# A nanobody against an actinomycete nucleoid-associated protein

A glutamine stands out on the helical surface that this nanobody faces. Its amide can both donate and accept hydrogen bonds, and in the starting design several residues of the binder's CDR3 loop gather around it. Much of the surrounding site is nonpolar, made of valine, alanine, leucine, isoleucine and phenylalanine. The target is a nucleoid-associated protein from Actinomycetes.

Target sequence: MTDPYAVPDMDELLAQVRKQTEEVQRIQRTVEAMEIKAHSRQNEVTVTLRGDGRFTSIDIDPRAIREYDARNLSEIVLEAVNAGLQKLAEASSAKFAPVIAAAKDV

Starting nanobody (VHH): QLQLVETGGGLVKPGGSLRLSCVVSGFSISGSIMAWVRQAPGKELEWVSSIVVIDGNAYYEDSVKGRFTISTDNAKNTLYLQMSSLKPEDTAVYYCARLNTPTLKYDYWGQGTQVTVSS

The glutamine is target Q20, with residues numbered sequentially along each chain. All structures and binding effects described here are computed, not measured. Each variant is compared with the parent, meaning the best design up to that point.

## 1. T101N and Y106P

Both substitutions lie in CDR3. Binder T101 rests against target Q20 and E23, while binder Y106 touches target A103 and V106 and hydrogen-bonds to the A103 backbone.

The variant is expected to be a weaker binder and is set aside. It cannot be placed reliably on the target. Proline cannot supply tyrosine's hydroxyl or aromatic surface, but either substitution could be responsible.

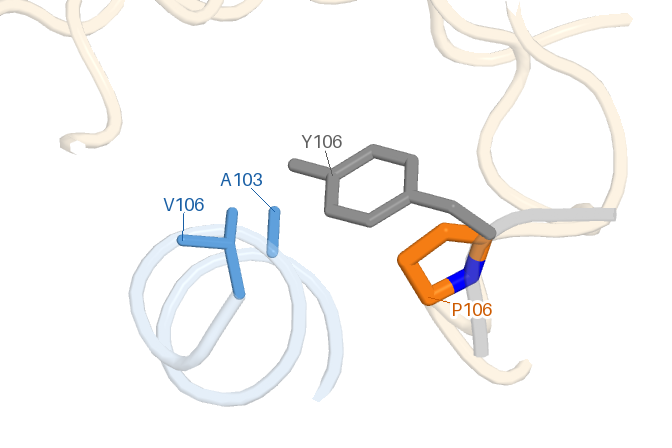
Y106P laid onto the parent's pose, with the old side chain in gray, the new one in orange and target A103 and V106 in blue. In every panel, a dashed line is a polar contact in that particular model; only those that persist from model to model count as bonds in the text.

## 2. T101N

Here the threonine beside target Q20 and E23 becomes asparagine with no other change. This too is predicted to be harmful, so the starting design remains the parent. No dependable pose shows why, though a longer, more polar side chain may fit this spot poorly.

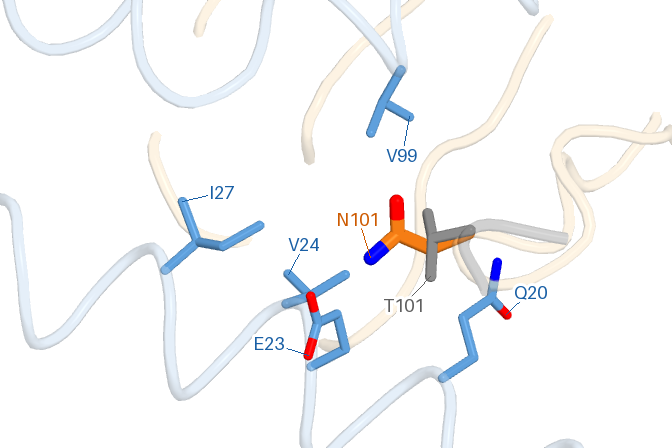
T101N with target Q20, E23, V24, I27 and V99.

## 3. L99F

Binder L99, in CDR3, hydrogen-bonds through its backbone to target Q20 and lies against target V99 and A103. With phenylalanine there, the design is expected to be a stronger binder, and it becomes the parent.

F99 keeps those contacts and adds target A102, so the broader ring probably covers this nonpolar patch more fully. Its surroundings adjust too: binder T101 gains hydrogen bonds to Q20 and contact with target V99, while binder W47 loses target A103 and binder L104 loses target V99.

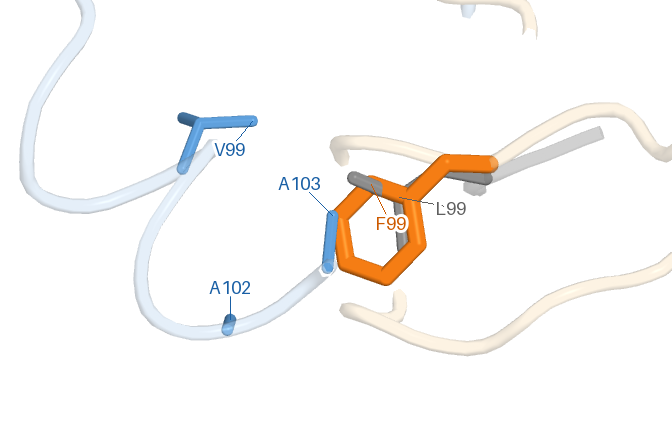
L99F with target V99, A102 and A103.

## 4. F27Y and Y59R

Binder F27 in CDR1 meets target V17, and binder Y59 in CDR2 meets target I100. Replacing both is predicted to be very harmful, and neither substitution is kept. The new contacts are uncertain. Each change brings a more polar group toward a hydrocarbon partner, a plausible cost that cannot be divided between them.

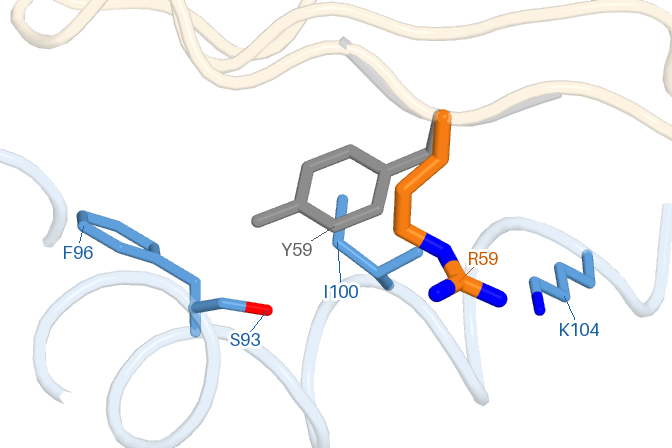
Y59R laid onto the parent's pose, near target S93, F96, I100 and K104.

## 5. S50P

Proline replaces a CDR2 serine that only grazes target I100 and A103. A much weaker binder is expected, and the serine stays. The variant has no trustworthy pose, and such light contacts do not explain the loss. Proline may distort the backbone that supports the loop.

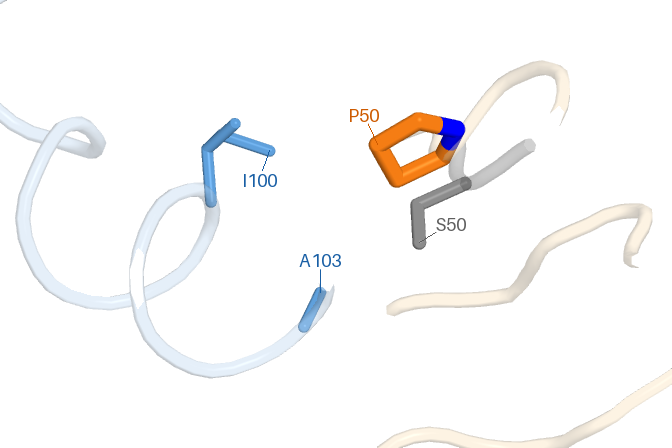
S50P with target I100 and A103.

## 6. I54Y

In the parent, CDR2 residue I54 nestles against target V24, Q25 and Q28. Tyrosine in its place is predicted to be very harmful and is not adopted. Without a credible model of the complex, one can only infer that the long, rigid ring fits less well than a compact aliphatic group.

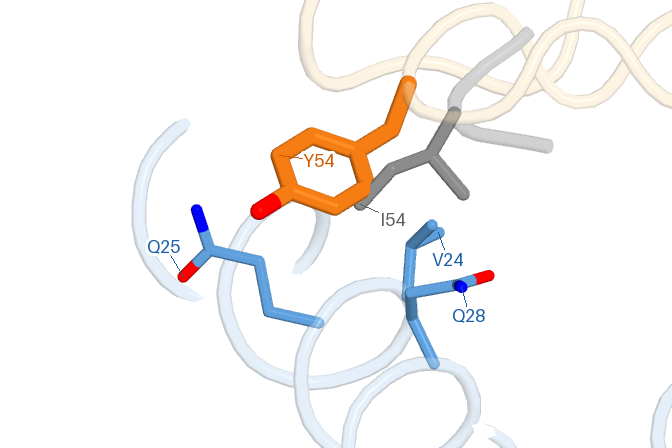
I54Y with target V24, Q25 and Q28.

## 7. G31F and Y59F

Binder G31 in CDR1 lies at the edge of contact with target Q20, T21 and V24, while binder Y59 leans on target I100. With phenylalanine at both positions, the variant is expected to be a weaker binder, so the parent stands.

Its placement is unresolved. A ring might crowd the space beside the former glycine, or losing the tyrosine hydroxyl might matter, and this pair does not separate the two.

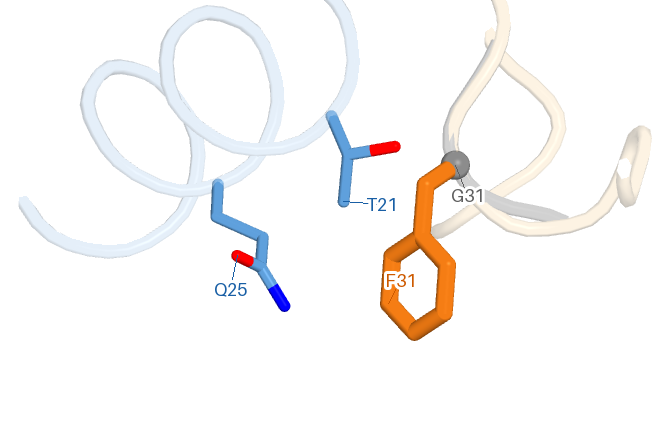
G31F with target T21 and Q25.

## 8. I54K

Lysine now replaces the binder isoleucine that touches target V24, Q25 and Q28. The result is expected to be a much weaker binder, and I54 is retained. No reliable pose emerges, but a charge beside V24 could be costly to bury. Taken with tyrosine, lysine suggests that this position prefers a compact, nonpolar side chain.

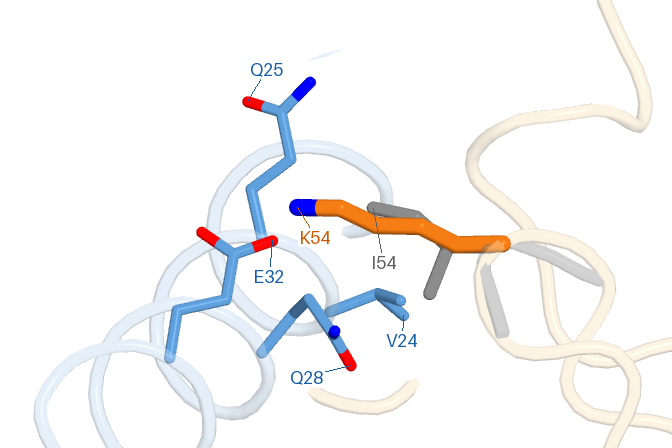
I54K laid onto the parent's pose, near target V24, Q25, Q28 and E32.

## 9. S32E

Binder S32, in CDR1, just brushes target Q20. Glutamate here is predicted to be harmful and is dropped. Its contacts cannot be assigned, although a longer, charged side chain could disturb the binder residues already clustered around Q20.

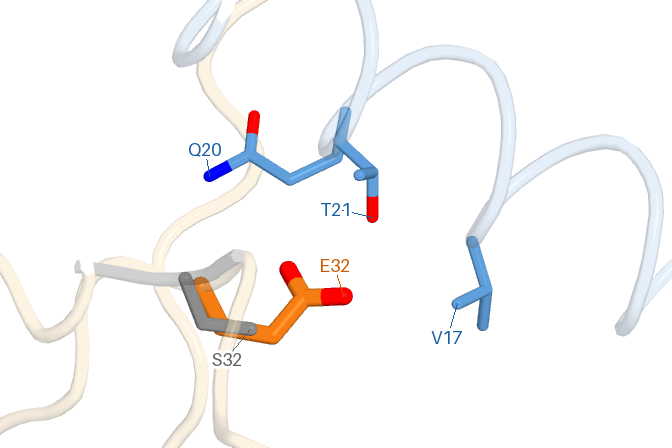
S32E with target V17, Q20 and T21.

## 10. T101A

Binder T101 now hydrogen-bonds to target Q20 through both backbone and side chain, and touches target E23 and V99. Trimming it to alanine is predicted to be harmless, but brings no gain, so the parent keeps threonine.

A101 preserves the backbone bond and both packing contacts. The hydroxyl therefore seems dispensable, and asparagine's earlier cost more likely came from what it added than from what it removed.

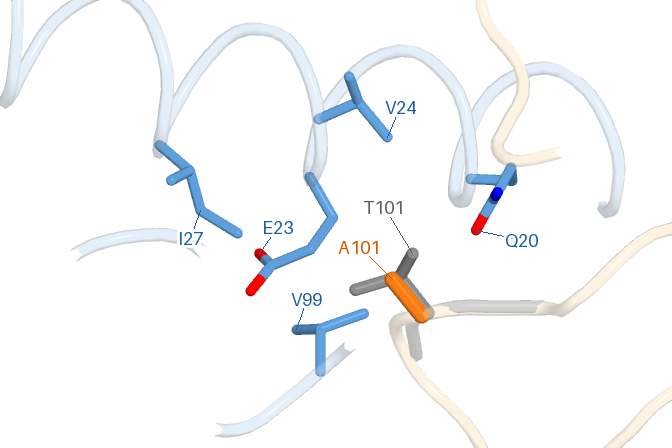
T101A with target Q20, E23, V24, I27 and V99.

## 11. F99L and Y106H

This variant restores leucine where binder F99 covers target V99, A102 and A103. It also puts histidine in place of binder Y106, which bonds to the A103 backbone and touches target V106. Together the substitutions are predicted to be very harmful, and both are discarded.

The complex is too uncertain to inspect. Leucine was already the less favored residue at position 99, and the shorter histidine may add to the loss, though it is not tested alone.

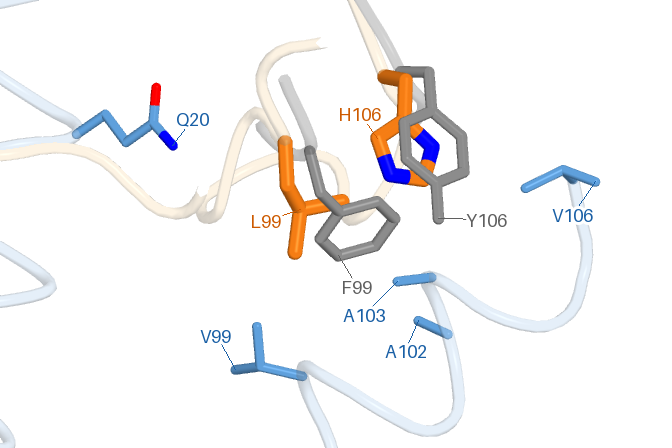
F99L and Y106H with target Q20, V99, A102, A103 and V106.

## 12. D55R

Binder D55 in CDR2 forms a hydrogen bond with target S92. Arginine reverses its charge and greatly lengthens the side chain. This variant is expected to be a much weaker binder and goes no further. No convincing pose is available, so bulk, positive charge or both could be the cause.

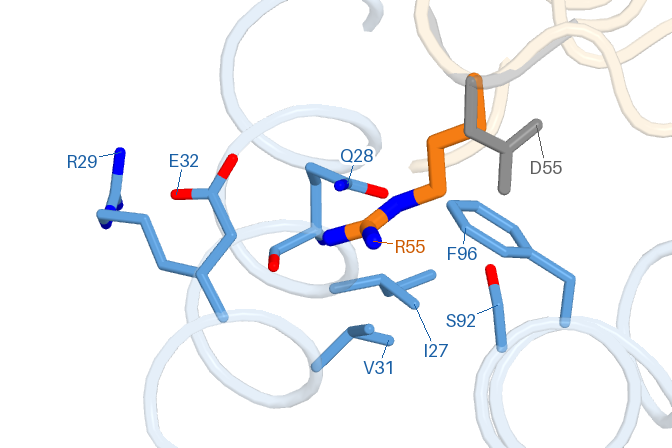
D55R laid onto the parent's pose, near target residues including Q28, R29, E32, S92 and F96.

## 13. D55N

The same aspartate, bonded to target S92, is changed to its neutral amide counterpart. Asparagine is predicted to be helpful, and this variant becomes the parent, carrying F99 as well.

N55 lies against target Q28 and hydrogen-bonds to it. The gain could reflect that contact, or simply the lower cost of bringing a small, uncharged group into the interface.

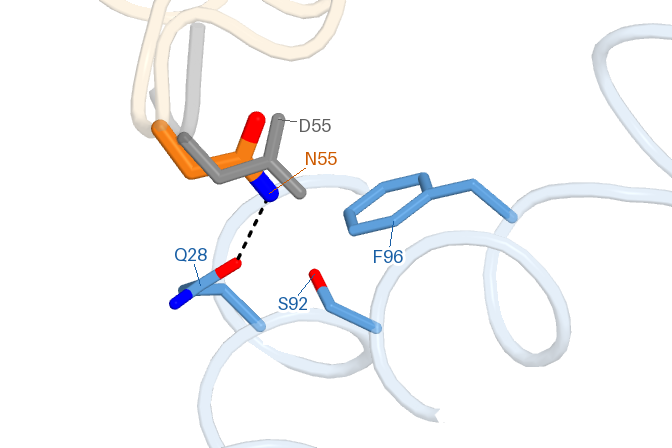
D55N with target Q28, S92 and F96.

## 14. T101V and P102L

Two CDR3 neighbors change together. Binder T101 bonds to target Q20 and touches target E23 and V99, while binder P102 sits against Q20 and E23. A stronger binder is expected, and both substitutions pass into the parent.

V101 contacts target Q20, E23 and V24 without threonine's hydrogen bonds, and L102 reaches target K19 as well as Q20 and E23. Binder I33 loses its contact with V24. Better packing along the carbon portions of the target's long polar side chains may explain the gain, which belongs to the pair.

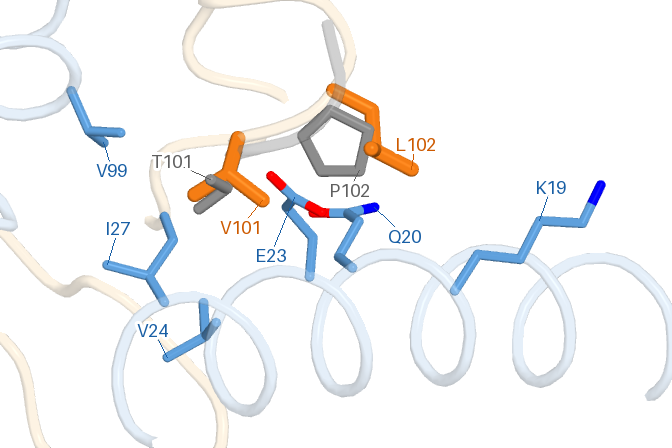
T101V and P102L with target K19, Q20, E23, V24, I27 and V99.

## 15. Y59T and D107H

Binder Y59 contacts target I100, and binder D107 in CDR3 hydrogen-bonds to target Q20. The double substitution is predicted to be harmless but no improvement, leaving the parent unchanged.

T59 still reaches I100, whereas H107 has no lasting target contact. Binder L2 picks up target M10, binder V52 picks up I100, and binder N57 shifts its hydrogen bond from target S92 to S93. These adjustments may offset the lost bond, or that bond may contribute little.

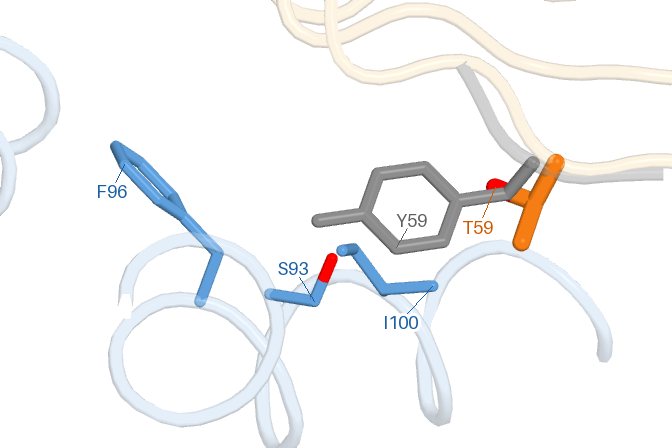
Y59T with target S93, F96 and I100.

## 16. N57I

Isoleucine replaces a CDR2 asparagine that hydrogen-bonds to target S92. Predicted binding is about the same, and N57 stays. I57 rests against S92 instead, and binder N55 also loses the bond it makes to that serine in the current parent. Packing appears able to stand in for these polar contacts.

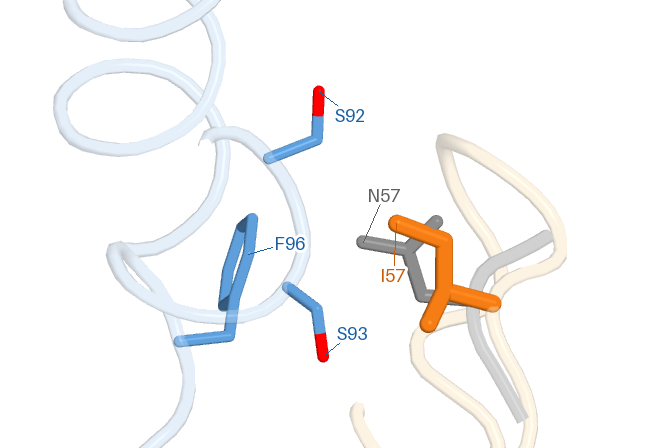
N57I with target S92, S93 and F96.

## 17. N55S and Y108I

Binder N55 lies against target Q28 and bonds to both Q28 and S92, while binder Y108 in CDR3 only skims target L13. The variant is expected to be neither a stronger nor a weaker binder and is not carried forward.

S55 makes only glancing contact with target Q28 and F96, I108 has no stable partner, and binder I33 regains target V24. Although the paired change limits the inference, being small and neutral may matter more at position 55 than making particular hydrogen bonds.

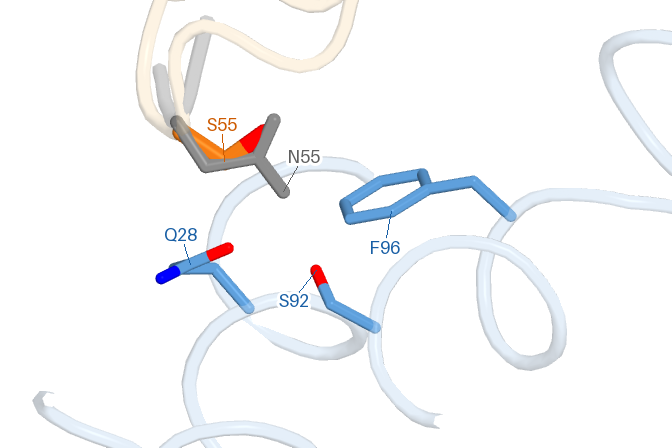
N55S with target Q28, S92 and F96.

## 18. R98T

Binder R98 in CDR3 lies against target V17 and hydrogen-bonds to target Q20. Shortening it to threonine is predicted to be harmless, with no advantage over the parent, which is retained.

T98 makes no persistent target contact, and binder D107 loses its own bond to Q20. The contacts do not explain why these losses cost so little.

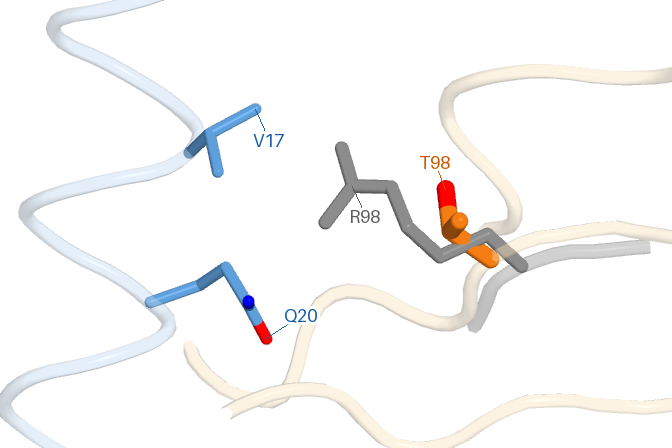
R98T with target V17 and Q20.

## The resulting design

The best design overall combines D55N, L99F, T101V and P102L. It is expected to be a much stronger binder than the starting nanobody, and its interface is modelled with moderate confidence.

Final sequence: QLQLVETGGGLVKPGGSLRLSCVVSGFSISGSIMAWVRQAPGKELEWVSSIVVINGNAYYEDSVKGRFTISTDNAKNTLYLQMSSLKPEDTAVYYCARFNVLTLKYDYWGQGTQVTVSS

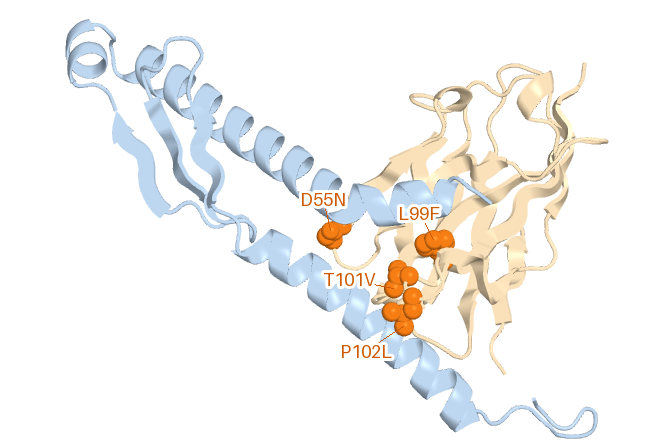
The whole final complex, with the target in pale blue, the binder in pale orange and side chains that differ from the start as orange spheres.

## What this target wants from a binder

The predictions favor a CDR3 that lays nonpolar side chains against both helical stretches of the site. At binder position 99, phenylalanine is preferred to leucine over target V99, A102 and A103. At 101 and 102, valine and leucine are favored as a pair around target K19, Q20, E23 and V24. Binder Y106 is worth retaining against target A103 and V106, as is binder F27 against target V17, although neither is changed in isolation.

In CDR2, the predictions favor isoleucine at 54, facing target V24, Q25 and Q28, and a small, uncharged residue such as asparagine at 55. Binder positions 57 and 98 appear more tolerant. Although Q20 draws many partners, individual side-chain hydrogen bonds to it can be lost at little predicted cost, as can those to target S92.

The single substitutions to avoid, by these predictions, are tyrosine or lysine at binder position 54, arginine at 55 and proline at 50, followed by glutamate at 32 and asparagine at 101. Overall, the modelled interface rewards well-fitted, uncharged surface more than added charge or extra hydrogen bonds.